The binder covers a largely hydrophobic patch of helices, edged by charged residues and loops, on a group 1 family glycosyltransferase from Selenomonas. It starts as two helices joined by a loop. All structures here are model-generated, and all binding effects are predicted from them rather than measured.

Target sequence: MGRDNLCDPPIPVVLLNRIDVCAHVRLDTPLQAMQAVGAVTLHGCTEETDDRLPLAALGQAENSIVLIERQLYFPDPGLAGLFGATVMRGNLLLHEMDDHPSVVRDLEETNYFSFRVVSAVQTSTPPLADVLRELNPHVILLENQLADLPPHRRYARGAARVTVFFGALNRGADWAPLMGALNEVMRAHGARLSFLVTGDHAFYDALQTPHKEFVWGKDGSPVASYTDYTAALHRADIALLPLGDTVFNRAKSDLKFIEAAGHGAAVLASPTVYERTVRDGETGLIYHDVRDFAEKLTLLITNDELRIRLAENAYRYVAAYRLIAHHVEEYTAAYRDLFARREELERDRRARMERYFPGLLP

Starting binder: MTKKERKELEQKLKVVEEMYAQNAEELEEAFDQLEEVKKRRKEKGKYDEDIEEEKLDLKDKPIYKAFILVWLEVVYEKTEEKLKK

Folding the sequences together gives this model.
């Protein structure tokens, strides 16, 4: 389907940096989709290449969105000077943040300068947007979606082994309360279980079974590439999505659910976050305590028909609602609205900066 | 414009030029540090958590300096405009 000839010209977007773990889902997926429909052009740190290219792009930027992925900034007149360049050169500074601000040390100490100094903030979930609006009133929401629908899996009933997947980084507080119960399930059903783990080697170590595999990244890194992560997930029959009930975790997205669902795994998930999009008994199972976790895991291991039905329902949900193509028009509209209002946003930004950092702006 | 006012603006241009040169030099130093860490990573040939942490710490410096350089360019342009009346 071709572009409408009446569309506004594309907005240049200068990407100043990338956080490798987040960039695929937060930058590449939405921005490449917006570029493909002619809404934006992408410049700067579009790939993991030359560190100088984003800075050259910044120096040349006019009438552009300048996008920064999660950065801590200290109050500084030099950094504040970017705002003069924004007014003079027509640029809008957009800060991408997909975690609760409290996970970044020193944000309170700097009076949240990193959010107050920018024109607007981009984020991933409604609860997180509410938090960030207390720091900067101009927040747009680009919820996480899959770039493409993975191939539909074919299921065999009566398989001798069931593969259980866990993929996270440094999430000990989320899984440790469940590990005892998980190891008890393994003792009862171990002839039928294999484990596939990415990211969290402590989780791997805690599993009391020889039937386990850890997926390493490049050169022995514990962090798998996104390609290797999703290939591992595509081998999984069950994906475990533990998440402790904390203020930080309530702001997180359901990304791991839609990834598992898209790759054909049945999910067993914490109610934290996941009860908003997982339909218990239909697109996955939600556990409510440690005993319930063990019972529902056992059910998924022993009942092929239920496990496959949940996985197929979740796949259909993703295919219908959770691909970037379903949302690119909405995200494009958000970018166009911000960009059209950039003079208003600059006036608001200057007022906000004078309120919270009096005398810092020139 | 008085003679005093013009002289003050001309001195401001000098100060901004000096600040720009200093920050441009510091930007190059930041890139040199980052390249050195990348070189050590390549020579190591395998994952090293300490090297990765150092690399992450160094990646922010060039961005910060780039913002300062853009700001100094704007200040320079504005001051030049005042001198040209």
């Amino acid at each position: 389907m071709g572009r409408d000839n009446l569309c506004d010209p594309p907005i240049p977007v200068v990407l100043l940096n990338r956080i490798d773990v987040c960039a695929h889902v937060r930058l590449d997926t939405p921005l490449q989709a917006m570029q493909a429909v002619g809404a934006v052009t992408l410049h700067g740190c579009t790939e993991e290449t030359d560190d100088r290219l984003p800075l050259a792009a910044l120096g040349q930027a006019e009438n552009s969105i300048v996008l920064i992925e999660r950065q801590l900034y200290f109050p500084d007149p030099g950094l504040a000077g970017l705002f003069g360049a924004t007014v003079m050169r027509g640029n809008l500074l957009l800060h991408e943040m997909d975690d609760h601000p409290s996970v970044v040390r020193d944000l309170e100490e700097t009076n949240y300068f990193s959010f107050r100094v920018v024109s607007a903030v981009q984020t991933s979930t409604p609860p997180l947007a509410d938090v960030l609006r207390e720091l900067n009133p101009h927040v747009i929401l680009l919820e996480n979606q899959l770039a493409d629908l993975p191939p539909h899996r074919r299921y065999a009933r009566g398989a001798a082994r069931v593969t259980v997947f866990f993929g996270a980084l440094n999430r000990g507080a989320d899984w440790a309360p469940l590990m005892g119960a998980l190891n008890e399930v393994m003792r009862a059903h171990g002839a039928r279980l294999s484990f596939l783990v990415t990211g969290d080697h402590a989780f791997y170590d805690a599993l009391q079974t020889p039937h386990k595999e850890f997926v390493w990244g490049k050169d022995g890194s514990p962090v798998a590439s996104y390609t290797d992560y999703t290939a591992a997930l595509h081998r999984a029959d069950i994906a475990l999505l533990p998440l402790g009930d904390t203020v930080f975790n309530r702001a997180k997205s359901d990304l791991k659910f839609i990834e598992a669902a898209g790759h054909g795994a049945a999910v067993l998930a914490s109610p934290t976050v996941y009860e908003r999009t997982v339909r218990d008994g239909e697109t996955g199972l939600i556990y409510h305590d440690v005993r319930d976790f063990a019972e529902k895991l056992t059910l998924l291991i022993t009942n092929d028909e239920l496990r496959i039905r949940l996985a197929e329902n979740a796949y259909r949900y993703v295919a219908a609602y959770r691909l970037i193509a379903h949302h690119v028009e909405e995200y494009t509209a958000a970018y166009r609205d911000l960009f059209a209002r950039r003079e208003e946003l600059e006036r608001d930004r200057r007022a906000r900066m004078e309120r919270y950092f009096p005398g810092l702006l020139p | 414009m008085t003679k005093k006012e013009r002289k003050e603006l001309e001195q401001k241009l000098k100060v901004v030029e000096e600040m720009y040169a200093q920050n441009a030099e510091e930007l190059e130093e930041a890139f040199d540090q980052l390249e050195e860490v990348k070189k050590r990573r390549k020579e190591k040939g395998k994952y090293d958590e300490d090297i990765e942490e150092e690399k992450l710490d160094l990646k922010d410096k060039p961005i910060y300096k780039a913002f300062i350089l853009v700001w100094l360019e704007v200040v320079y342009e504005k001051t030049e405009e005042k001198l040209k009346k």

Each variant edits the incumbent, the best design so far, and is compared with it.

## Binder positions 64 and 70

The modeled complex suggests that Tyr64Leu with Val70Ile, both in the second helix, tightens binding relative to the starting design. Tyr64 only grazes target Asp76 and Leu79, whereas leucine rests against Phe74, Pro75 and Leu79. Isoleucine, one carbon larger than valine, keeps the contact with target Leu58 and adds Gly59.

Nearby, binder Asp60 and Ile63 now meet target Leu72, giving up a hydrogen bond to Gln71 and a contact with Asn17, respectively. Binder Phe67 gains target Phe74. Fuller hydrophobic packing probably explains the gain, though neither edit can be credited alone. Both carry forward.

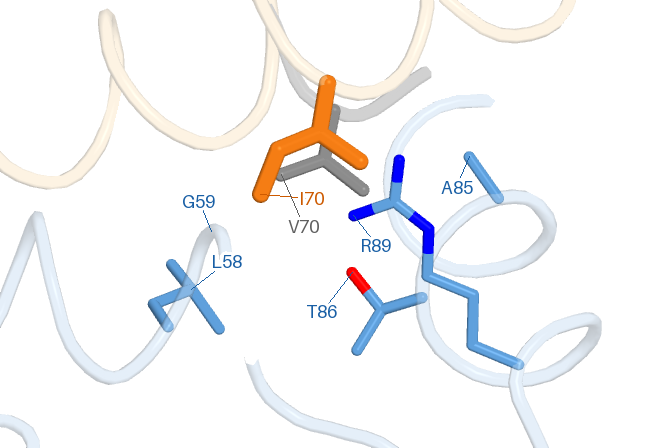
Val70Ile beside target Leu58, Gly59 and Ala85, with the old side chain gray, the new one orange and target residues blue. These views use one predicted model apiece and draw its polar contacts as dashes; the description keeps to bonds found in a majority of the models.

## Binder positions 41 and 59

Once Arg41Glu and Lys59Val are introduced, the predicted interaction weakens sharply, leaving no reliable pose. Arg41, in the first helix, forms a salt bridge with target Asp219, so glutamate would face a like charge. Lys59, in the second helix, only brushes target Arg18. Charge reversal is the likelier cause, and the incumbent stays.

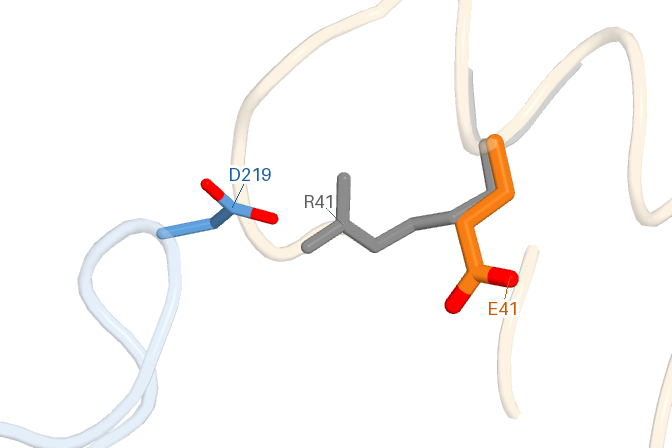
Arg41Glu beside target Asp219.

## Binder positions 63 and 70

With Ile63Thr and Ile70Met, binding drops steeply, per the model, and the placement becomes uncertain. Ile63 lies against target Leu16 and Leu72, greasy neighbors for a smaller, polar threonine. Methionine stays hydrophobic but replaces a compact branch with a long, flexible chain beside target Leu58 and Gly59. Either could spoil the fit, and neither is kept.

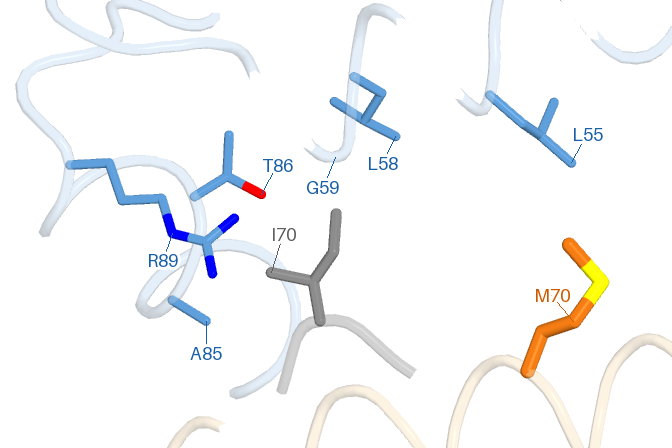
Ile70Met, laid onto the earlier design's pose, near target Leu58, Gly59 and Arg89.

## Binder positions 46, 68 and 78

The Lys46Ala, Ile68Leu, Lys78Phe mutant is expected to bind far less avidly than the incumbent, and it has no dependable pose. Lys46, in the loop, hardly reaches target Asp219. In the second helix, Ile68 contacts target Leu82 and Lys78 contacts Met88. Leucine and phenylalanine both seem reasonable against such nonpolar partners, so the contacts do not explain this loss. The edits are dropped.

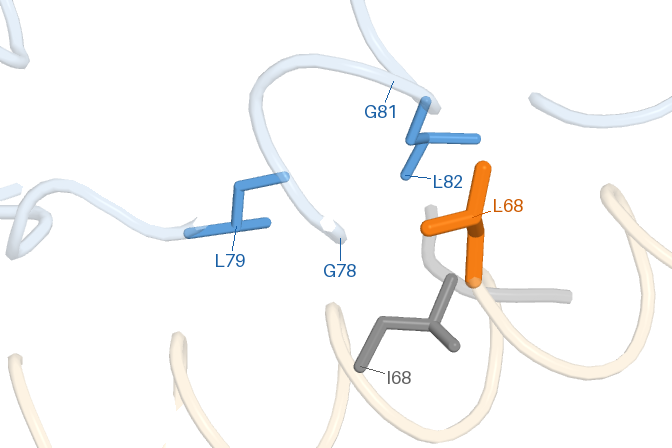
Ile68Leu near target Leu79, Gly81 and Leu82.

## Binder positions 28, 47 and 66

Modeling suggests that Glu28Pro, Tyr47Lys and Ala66Val together loosen binding greatly, with no convincing complex. Proline cannot keep Glu28's salt bridge to target Arg52, and it tends to disrupt a helix. Lysine removes the loop's aromatic ring from target Gly220, Ser221 and Pro222, while valine adds bulk where Ala66 already touches target Leu55. The blame cannot be divided, and the incumbent stands.

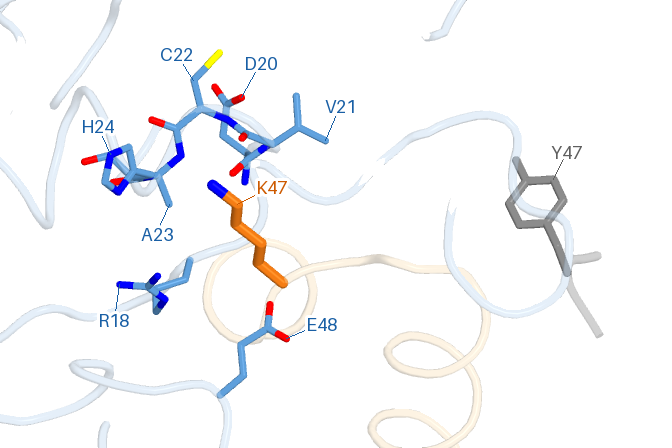
Tyr47Lys, laid onto the earlier design's pose, with target Arg18, Asp20 and Glu48 among the residues drawn.

## Binder positions 27 and 47

After Leu27Lys and Tyr47Phe, the computed interaction is much weaker and the pose is in doubt. Leu27, in the first helix, packs against target Leu55, where a charged lysine is plausibly unwelcome. Phenylalanine removes only Tyr47's hydroxyl, and that residue's hydrogen bond to target Asp219 joins backbone to backbone. Lysine is thus the more obvious suspect, but both edits are discarded.

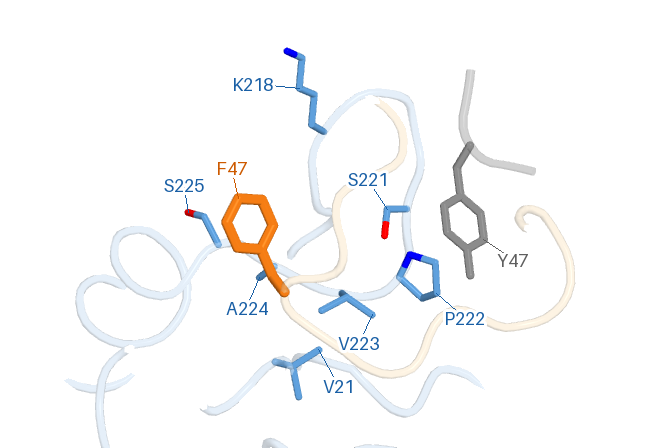
Tyr47Phe, laid onto the earlier design's pose, near target Lys218, Ser221 and Pro222.

## Binder positions 47 and 67

With Tyr47His and Phe67Ile, predicted binding falls a long way, and no placement is trustworthy. Phe67, in the second helix, sits among target Leu16, Leu58, Phe74, Leu82, Phe83 and Thr86. Isoleucine may underfill this pocket, while histidine offers the target loop around Ser221 a smaller, more polar ring. The incumbent is unchanged.

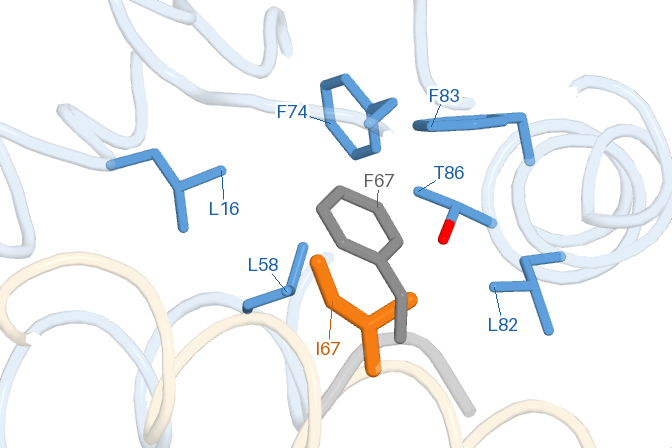
Phe67Ile, laid onto the earlier design's pose, among target Leu16, Leu58, Phe74, Leu82, Phe83 and Thr86.

## Binder positions 38, 41 and 59

The Lys38Arg, Arg41Ala, Lys59Ile mutant should, by prediction, bind much less avidly, and its pose is unresolved. In the first helix, arginine preserves the charge that Lys38 pairs with target Asp51, but alanine cannot bridge to target Asp219. This variant again replaces both Arg41 and Lys59, so the lost bridge, though a plausible cause, cannot be separated from the change beside target Arg18. It is set aside.

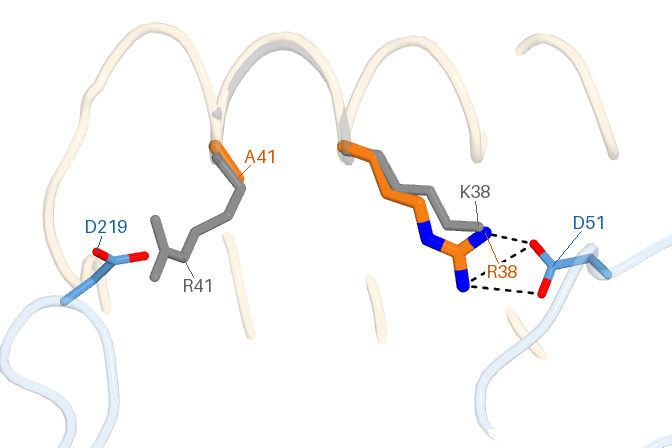
Lys38Arg and Arg41Ala with target Asp51 and Asp219.

## Binder positions 41 and 67

The model indicates that Arg41Lys with Phe67Trp loosens binding severely, leaving no credible arrangement. Both edits keep their chemical class. Lysine, however, is shorter than arginine and may pair less well with target Asp219, and tryptophan may overfill the pocket that Phe67 occupies. Shape could matter as much as class here. Neither edit is retained.

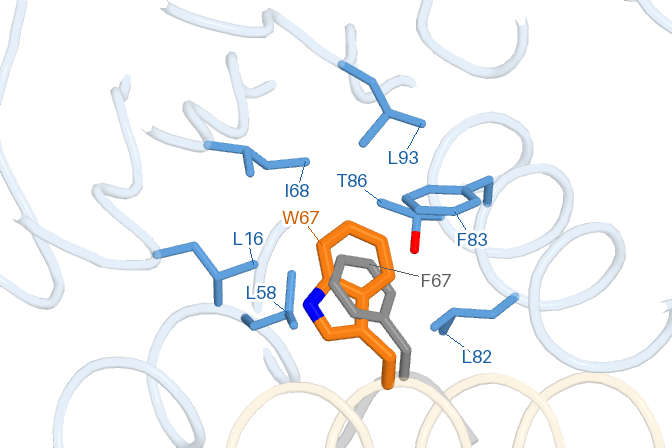
Phe67Trp among target Leu16, Leu58, Leu82 and Phe83.

## Binder positions 46 and 70

Once Lys46Arg and Ile70Ser are made, the modeled interaction weakens drastically and the binder has no settled position. The first edit conserves a charge that scarcely contacts target Asp219. The second swaps a branched hydrocarbon for a small polar group against target Leu58 and Gly59. Lost packing is the likelier explanation, and the incumbent holds.

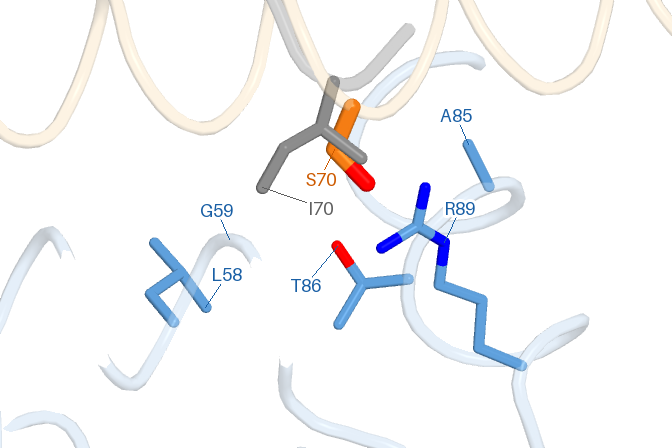
Ile70Ser near target Leu58, Gly59 and Ala85.

## Binder positions 28, 31 and 47

With Glu28Ala, Phe31Ala and Tyr47Arg, binding drops heavily, per the model, with no firm pose. The alanines strip the first helix of its bridge to target Arg52 and of the ring covering Asp51, Arg52 and Leu55. Arginine also replaces the loop's aromatic side chain. These losses may add up, and none of the edits survives.

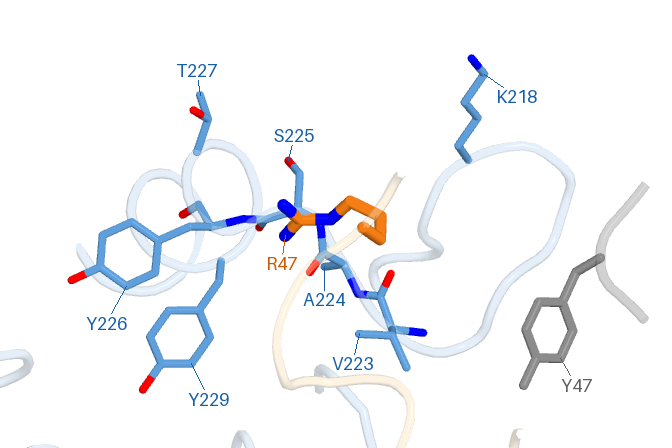
Tyr47Arg, laid onto the earlier design's pose, near target Lys218, Val223 and Tyr226.

## Binder positions 31, 38 and 47

The Phe31Leu, Lys38Arg, Tyr47Trp mutant is predicted to bind more avidly than the incumbent. Leucine keeps Phe31's three target partners, so a ring appears unnecessary there. Arginine maintains the bridge to target Asp51, which suggests that its earlier companions caused the loss when it was first tried. Tryptophan keeps the backbone hydrogen bond to target Asp219 and the packing on Ser221 and Pro222, though it leaves Gly220.

Elsewhere, binder Lys59 gains a hydrogen bond to the backbone of target Arg18, and binder Glu35 no longer sits close to the like charge of target Asp51. These indirect changes may contribute. All three edits enter the new incumbent.

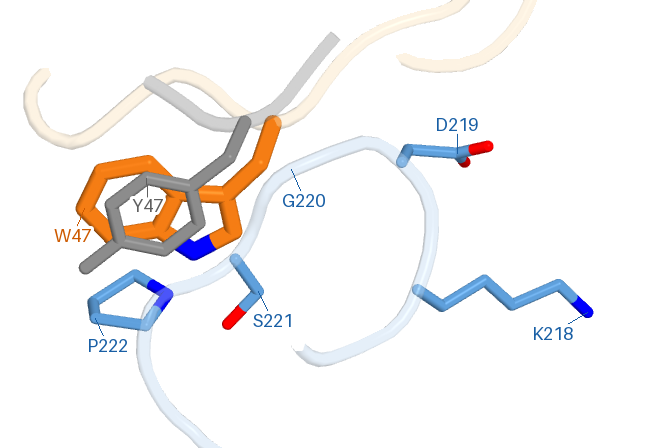
Tyr47Trp beside the target loop from Lys218 to Pro222.

## Binder positions 62 and 71

The modeled complex suggests that Pro62Ser with Trp71Phe tightens binding over the incumbent. Serine largely gives up proline's contact with target Leu55, but restores a backbone NH that may suit the second helix. Phenylalanine covers target Gly81, Leu82 and Ala85, as tryptophan does.

The new contacts arise elsewhere. Binder Asp32 forms a salt bridge to target Arg52, while binder Asp60 bridges to target Arg18 and binder Leu56 packs against it. Binder Leu31, Asp60 and Leu64 lose target Leu55, Leu72 and Phe74, respectively. A small resettling toward the arginines may explain the gain. Both edits are kept.

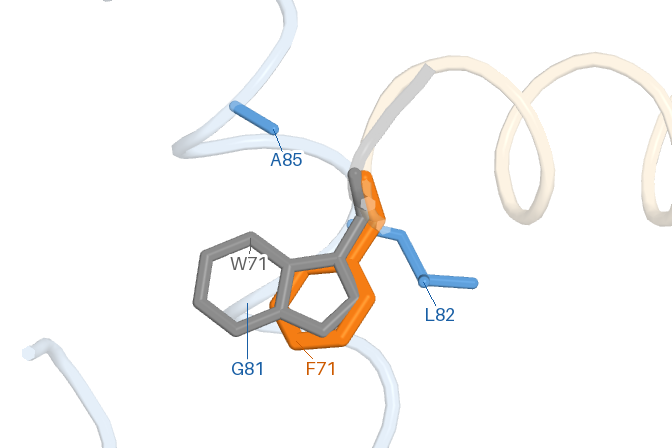
Trp71Phe against target Gly81, Leu82 and Ala85.

## What the target wants

The overall best design combines Phe31Leu, Lys38Arg, Tyr47Trp, Pro62Ser, Tyr64Leu, Val70Ile and Trp71Phe. It is predicted to bind far better than the start, with a confidently modeled interface.

Final binder: MTKKERKELEQKLKVVEEMYAQNAEELEEALDQLEEVRKRRKEKGKWDEDIEEEKLDLKDKSILKAFILIFLEVVYEKTEEKLKK

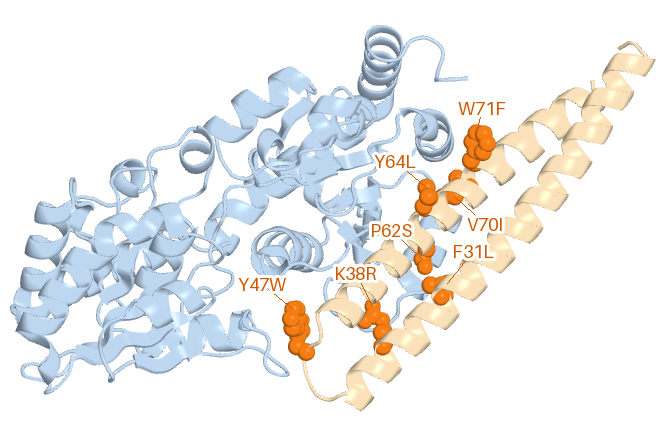
The final complex, with the target pale blue, the binder pale orange and side chains that differ from the start as orange spheres.

The predictions favor a hydrophobic face on the binder's second helix. Phe67 fills the pocket around target Leu16, Leu58, Leu82 and Phe83, flanked by aliphatic Ile63, Leu64, Ile68 and Ile70 and aromatic Phe71. At the edges, they favor complementary charges: binder Glu28 and Asp32 for target Arg52, Asp60 for Arg18, Glu73 for Arg89, Arg38 for Asp51 and Arg41 for Asp219. The binder's loop does well with a large aromatic at 47, and its first helix with leucine at 31.

The predictions argue against polar side chains at binder positions 27, 63 and 70, resizing Phe67, replacing Arg41 and removing the acid at 28. Since every variant changes several residues, these cautions remain inferences about each position.